Mutational analysis of a minibinder against a bacterial TPM domain-containing protein

Target, a bacterial TPM domain-containing protein: MAKDAFTEEEKKQIVNAIKEAEKNTSGEIQVHLENHCKEDVMDHAAHIFKTLKMHKTELRNGVLFYMAIKDHKFAILGDAGINNKVPEHFWDDIKEHMLSHFKNGDLTAGLSEGIKMAGEQLASHFPYQKDDENELPDEISFGKN

Starting binder: VTPEEIEDLEDFVLLAELPPLAYIDWARDLSKEEIAEKVRAFHERRRARAEEARRILRRVRRQ

Folding the sequences together gives this model.
């Protein structure tokens, strides 16, 4: 089970990174972790995005961090509210930073730092507002494989 | 066609332009060209599904 790939302290670190990122931006961040993806990882991540109802936010501002841990594959998907407003190459520095950690076996650090960087960089385009509702859960979603 | 199936079709249409913001395979050193081709192929598959979903929805709604 993917939830056994991380200690309780590591899971807490990732959840805290989500909460910290969402303090800076109106973007709604979720993490989905599983061990294996038997299909194209981007297709499967899009399926997870739909299953978690991340497209149902009022601002179309969901951002999914998806990882197939044992397949060594990762994707970030953003809804139309995000994609239409961020410049080309916006995610390049975030991606490169996360990749460096993943190659060293530091999955928790890579996820936590990438999420925090995303929150900080999204803030300039989607600043947090006090009356924003948190429409998506902050808890990690785990697949069953 | 059930209400759940109609909702799924509508969702596929909404998600047709949901490009990946990043893709990483940390067991391989994929070139920028390889990543771009994977992203392009993904978009093509999503557009094709969305077009099929629109076609089905138009047919169902006319009946």
């Amino acid at each position: 089970m993917a939830k056994d790939a991380f200690t309780e302290e590591e899971k807490k670190q990732i959840v805290n990174a989500i909460k910290e990122a969402e303090k800076n931006t109106s973007g709604e961040i979720q993490v989905h972790l599983e061990n294996h993806c038997k299909e194209d990882v981007m297709d499967h991540a899009a399926h997870i995005f739909k299953t978690l109802k991340m497209h149902k936010t009022e601002l179309r501002n969901g951002v999914l961090f998806y990882m197939a841990i044992k397949d060594h594959k990762f994707a970030i998907l953003g809804d139309a509210g995000i994609n239409n407003k961020v410049p080309e190459h916006f995610w390049d520095d975030i991606k490169e930073h996360m990749l460096s950690h993943f190659k060293n076996g530091d999955l928790t650090a890579g996820l936590s730092e990438g999420i925090k960087m995303a929150g900080e960089q999204l803030a300039s385009h989607f600043p947090y507002q006090k009356d924003d509702e948190n429409e998506l859960p902050d808890e990690i979603s785990f697949g069953k494989n | 066609v059930t209400p759940e199936e109609i909702e799924d079709l509508e969702d596929f249409v909404l998600l047709a332009e949901l490009p990946p913001l990043a893709y990483i395979d940390w067991a391989r050193d994929l070139s920028k060209e390889e990543i771009a081709e994977k992203v392009r192929a993904f978009h093509e598959r999503r557009r094709a599904r969305a077009e099929e979903a629109r076609r089905i929805l138009r047919r169902v709604r006319r009946q």

All structures and binding outcomes below are computational predictions, and none has been measured.

1. The Asp11Thr/Phe42Ile mutant shows reduced predicted binding. In the binder's first helix, Asp11 forms a salt bridge with target Lys56 and a hydrogen bond with target His55; neutral threonine loses both and engages only target Lys50. In the second helix, Phe42 covers target Met42, Asp43 and Ala46, whereas isoleucine reaches only the methionine. Either loss could be responsible, and the starting binder remains the current lead.

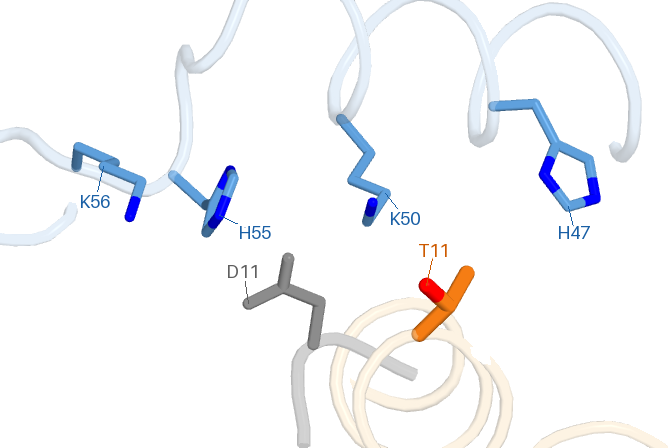
Asp11Thr near target Lys50, His55 and Lys56, with the old side chain in gray, the new one in orange and target residues in blue. Dashes in these pictures mark polar contacts in a single prediction; the description keeps to bonds found in a majority of the models.

2. For Lys38Glu, the models suggest no real difference in affinity. Lys38, in the binder's second helix, only grazes target Met42, and glutamate makes no lasting contact. This peripheral position appears to tolerate charge reversal. The mutation is not kept.

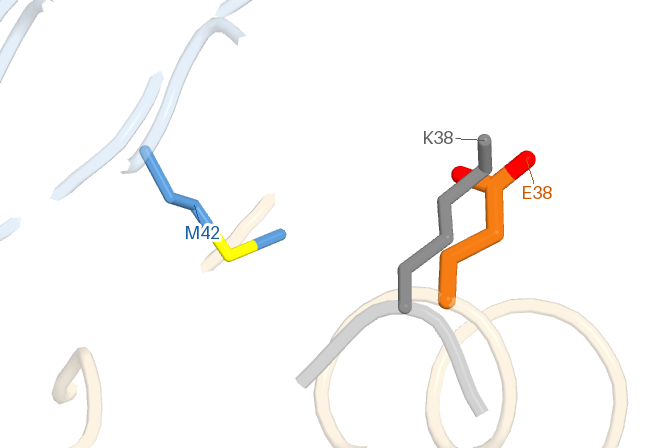
Lys38Glu beside target Met42.

3. With Asp11Gln and Leu18His in the binder, predicted affinity falls. The mutant cannot be placed reliably on the target, so its contacts are unknown. Glutamine removes the charge that pairs with target Lys56, and histidine puts a polar ring in the loop where Leu18 meets hydrophobic target Phe49 and Leu77. Either could be harmful, and both are discarded.

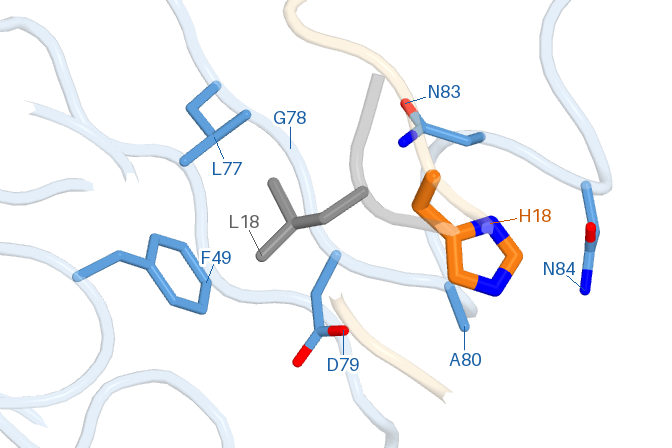
Leu18His with target Phe49, Leu77 and nearby residues.

4. Carrying Ala22Ile and Trp26Leu, the binder is predicted to be weaker than the current lead. Ile22 keeps the pairing of the binder's strand with target Ile76 and additionally touches target Trp91, although binder Leu21 loses its own backbone bond to Ile76. In the following loop, Trp26 lies against target Met67, His72, Lys73, Phe102 and Leu107. Leucine retains the backbone bond to His72, but its side chain meets only target Leu99 and Phe102. An underfilled pocket and disturbed strand pairing are both plausible causes. Neither mutation is kept.

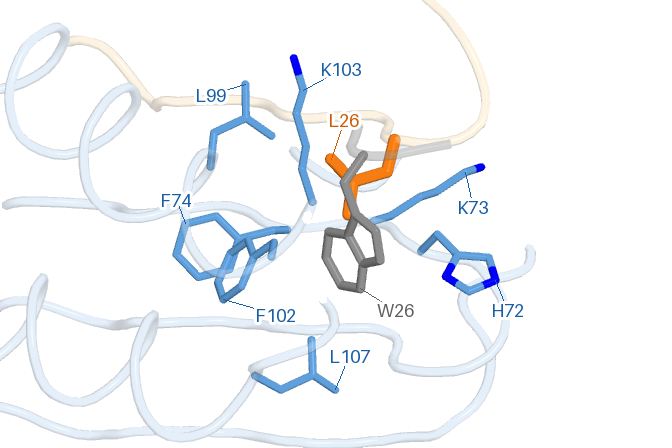
Trp26Leu among target His72, Leu99, Phe102 and Leu107.

5. The Asp8Glu/Ala27Asp mutant shows improved predicted binding. Glu8, in the first helix, preserves the salt bridge to target Lys50. Loop residue Ala27 simply rests against target His72, while aspartate also hydrogen-bonds to it, and binder Trp26 gains a hydrogen bond to the same histidine. These polar contacts may explain the gain, although the mutations are not tested separately. This mutant becomes the current lead.

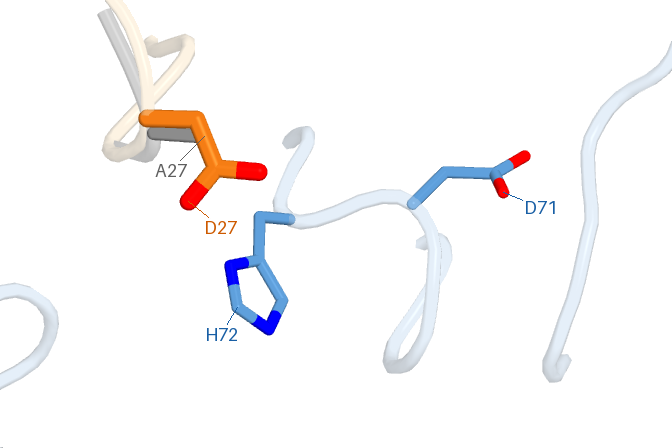
Ala27Asp beside target Asp71 and His72.

6. For Asp29Pro, the models point to a gain in affinity. Asp29 forms a salt bridge with target Lys103 in the starting binder but has no persistent contact in the current lead. Proline only brushes that lysine, while binder Trp26 now rests against it. Because proline restricts the backbone, it may steady the loop that presents Trp26 and Asp27. The mutation is carried forward.

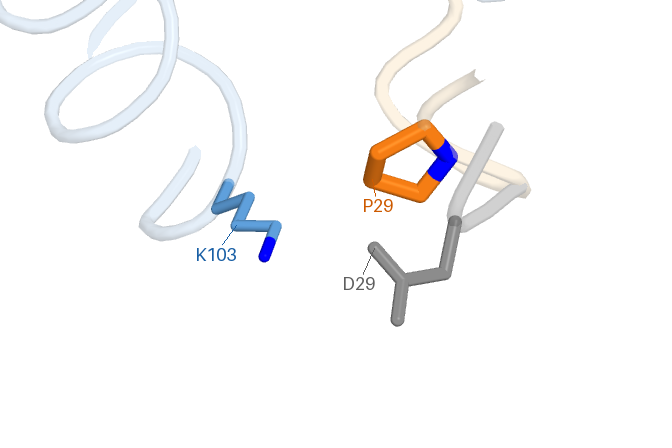
Asp29Pro near target Lys103.

7. When Glu17Gly is introduced, predicted affinity drops. Glu17, at the end of the binder's first helix, makes only marginal contact with target Asp79 and Ala80. Glycine gains a backbone hydrogen bond to target Asn83, but binder Leu14 and Pro20 lose contact with target His55 and Leu77, respectively. The flexibility of glycine may loosen the junction between helix and strand. Glu17 is retained.

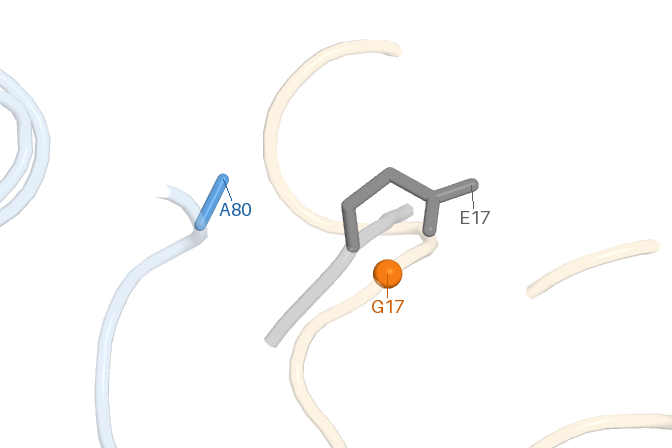
Glu17Gly beside target Ala80.

8. Carrying Asp27His and Arg45His, the binder is predicted to be much weaker than the current lead. His27 still touches and hydrogen-bonds to target His72, although binder Trp26 loses a hydrogen bond there. In the second helix, Arg45 forms salt bridges with target Asp40 and Asp43, which the shorter, mostly neutral histidine does not reproduce. Losing this charge pairing is a likely contributor, but its effect is not isolated. Both mutations are rejected.

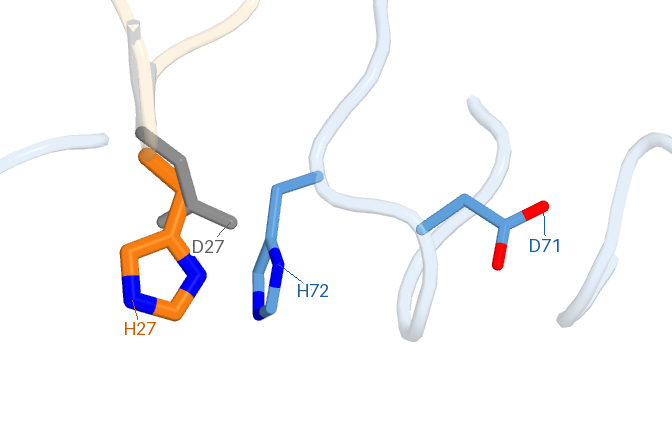
Asp27His beside target Asp71 and His72.

9. The Lys38Gln mutant shows reduced predicted binding. Lys38 lies just within reach of target Asp40 and Met42, and glutamine keeps only the faint methionine contact. Loss of positive charge is an unconvincing explanation, since glutamate was tolerated here in the starting binder. Some contacts with target Leu77 and Gly78 also lapse, but the cause is unclear. Lys38 stays.

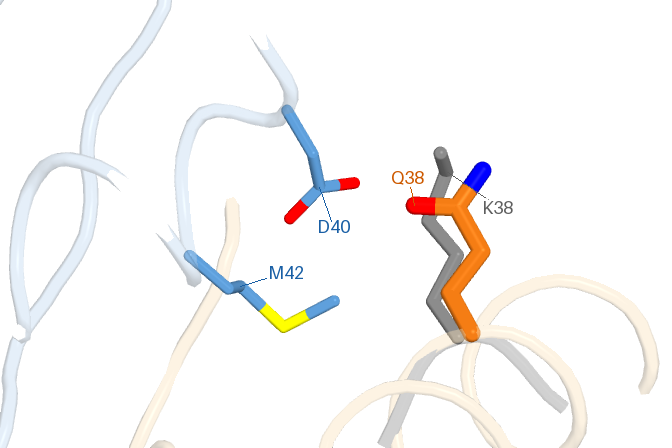
Lys38Gln near target Asp40 and Met42.

10. For Leu21Ala, the models indicate a loss in affinity. Leu21, in the binder's strand, pairs through its backbone with target Ile76 and nestles against target Ile76, Leu77, Gly78 and Trp91. Alanine scarcely reaches this surface, and the backbone bond disappears, as does that between binder Pro19 and target Gly78. A bulky hydrophobic side chain thus appears to hold the strand in place, and leucine is retained.

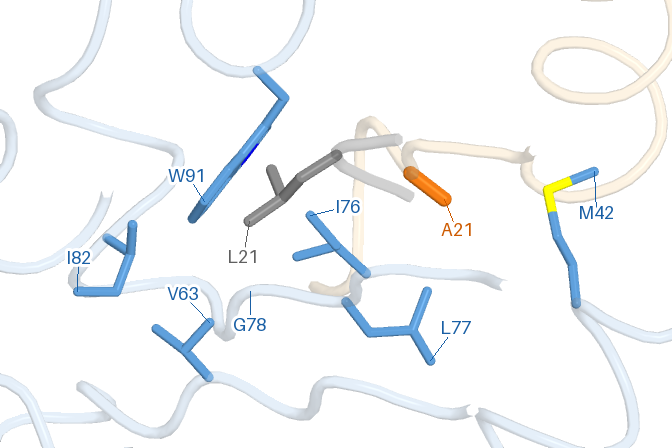
Leu21Ala among target Ile76, Leu77, Gly78 and Trp91.

11. With Asp27Gly and Arg46Met in the binder, predicted affinity declines. Glycine gives up the hydrogen bond to target His72 and may make the loop more mobile. In the second helix, arginine and methionine alike only skim target Ala46. The clearer local change is at position 27, although a contribution from Arg46Met cannot be excluded. The current lead is unchanged.

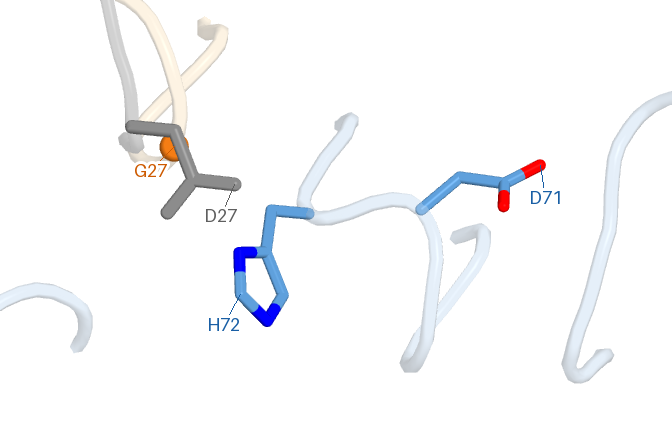
Asp27Gly beside target Asp71 and His72.

12. Carrying Glu17Arg, the binder is predicted to bind about as well as the current lead. Arginine turns a glancing contact with target Ala80 into a closer one with a backbone hydrogen bond, to no evident benefit. Together with the glycine result, this suggests that a helix-compatible residue matters more here than its charge. The mutation is not adopted.

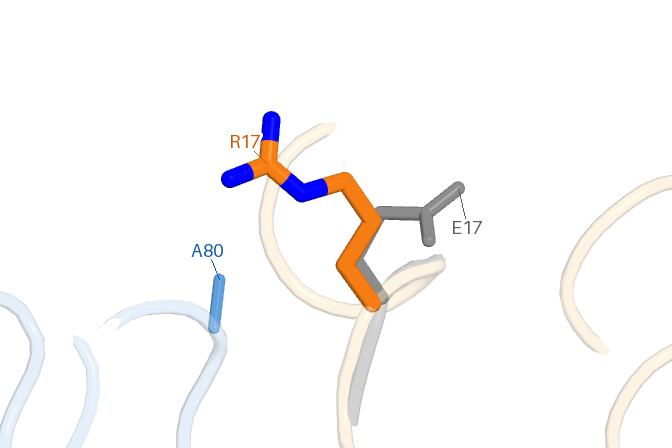
Glu17Arg beside target Ala80.

13. The Pro19Lys mutant shows greatly improved predicted binding. At the start of the binder's strand, lysine keeps proline's backbone bond to target Gly78 and its contact with target Asn83, but no longer lies against Gly78 or Asp79. Nearby, binder Glu17 gains a salt bridge with target Arg60 and rests on target Ala80, though it also approaches the like-charged target Asp79. Lysine forms no salt bridge itself, so the benefit may come from relieving proline's backbone constraint and letting this segment settle. This mutant becomes the current lead.

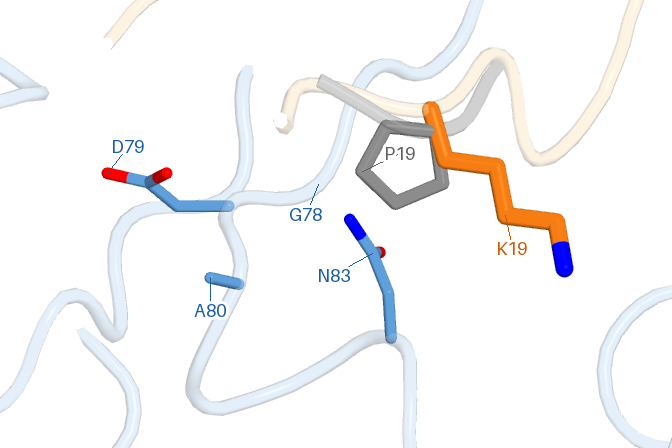
Pro19Lys with target Gly78, Asp79, Ala80 and Asn83.

14. For Leu14Ile with Phe42Leu, the models indicate a large loss in affinity. Leu14, in the first helix, contacts target His55 and Arg60 and hydrogen-bonds to the latter through its backbone; β-branched isoleucine retains only His55. Leu42, like isoleucine earlier, reaches target Met42 but not Asp43 or Ala46, and binder Arg45 again loses its salt bridge with target Asp40. The binder's Glu8 also parts from target Lys50. The recurring pattern suggests that the aromatic ring helps seat the second helix, although position 42 is never varied alone. Neither mutation is kept.

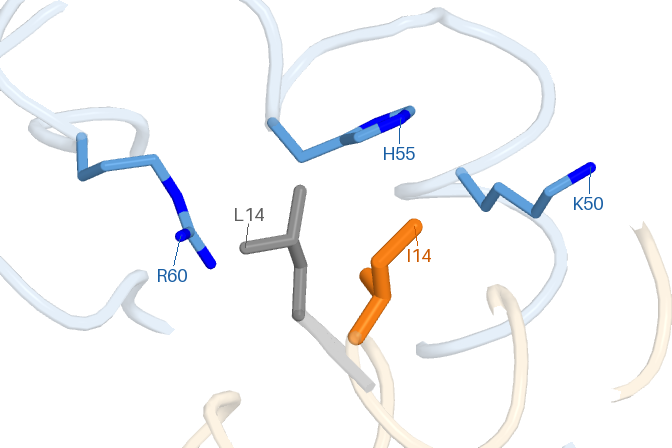
Leu14Ile near target Lys50, His55 and Arg60.

15. When Glu8Arg is introduced, predicted affinity holds. The salt bridge to target Lys50 disappears and arginine finds no stable partner, while binder Arg46 gains a hydrogen bond to the backbone of target Asp43. The bridge therefore seems dispensable, or its loss is offset. Glu8 is retained.

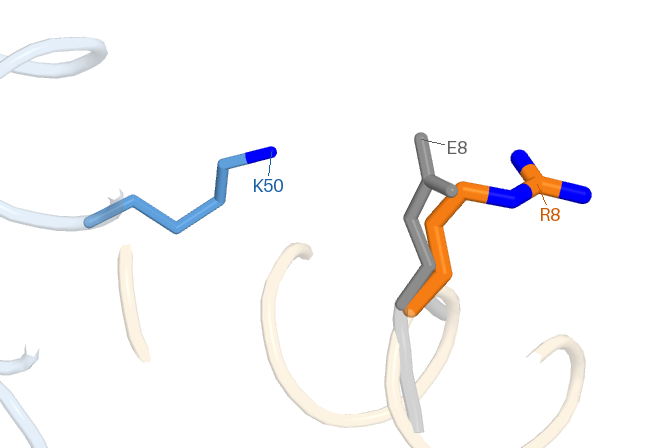
Glu8Arg near target Lys50.

16. Carrying Lys32Phe, the binder is predicted to be comparable to the current lead. Lys32, in the second helix, has only a tenuous contact with target Asp92, and phenylalanine makes no consistent contact. The added hydrophobic bulk apparently has no target surface to cover, and the mutation is not adopted.

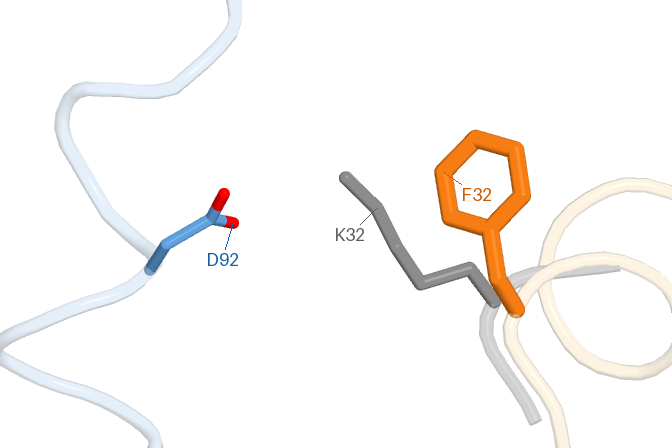
Lys32Phe near target Asp92.

17. The Ile35Val mutant shows essentially unchanged predicted binding. Ile35, also in the second helix, lightly touches target Lys95, and the shorter valine no longer does. That contact appears to contribute little, and the current lead stands.

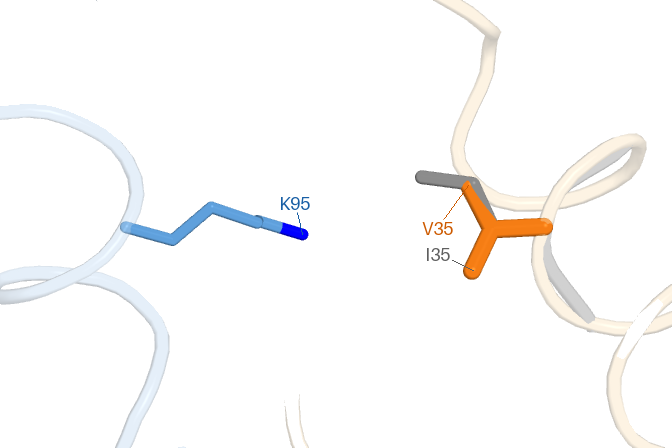
Ile35Val near target Lys95.

The best design is mutant 13, which carries Asp8Glu, Pro19Lys, Ala27Asp and Asp29Pro. It is predicted to bind far better than the starting binder, with a confidently modelled interface.

Final binder: VTPEEIEELEDFVLLAELKPLAYIDWDRPLSKEEIAEKVRAFHERRRARAEEARRILRRVRRQ

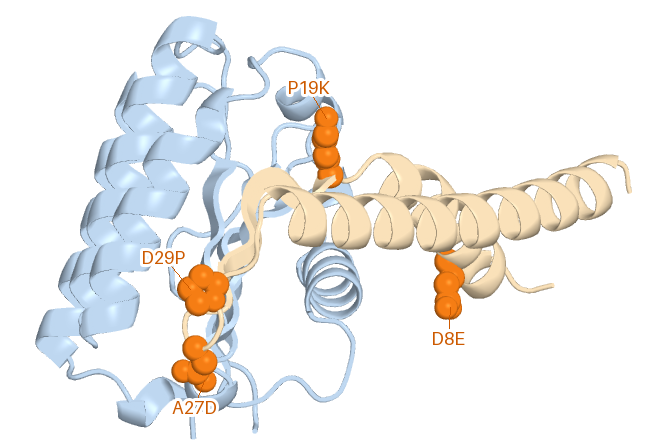
The final complex, with the target in pale blue, the binder in pale orange and side chains that differ from the start as orange spheres.

The predictions favor a binder whose strand pairs with the target backbone at Phe74, Ile76 and Gly78 and covers the adjoining hydrophobic surface. Binder Leu21 supplies bulk against target Trp91, while Ile24, never varied here, meets target Leu99 and Phe102. Lysine is preferred to proline at binder position 19, whereas proline suits the loop at 29. That loop appears best served by a large aromatic residue at 26, between target Met67, Phe102 and Leu107, and an aspartate at 27 to hydrogen-bond with target His72.

On the flanking helices, the models favor complementary charges beside hydrophobic contacts. Binder Asp11 faces target His55 and Lys56, with Leu14 against target Arg60 and loop residue Leu18 against target Phe49. Binder Phe42 spans target Met42 to Ala46, and Arg45 pairs with target Asp40 and Asp43. The support for these positions, and for 26 and 27, comes from double mutants and is correspondingly less certain.

The predictions argue against shrinking the hydrophobic anchors, neutralizing Asp11 or Arg45, and placing glycine at binder position 17 or 27. The substitutions tried at 32 and 35, and charge reversals at 8, 17 and 38, make little predicted difference, although glutamine at 38 is disfavored for reasons the contacts leave unexplained.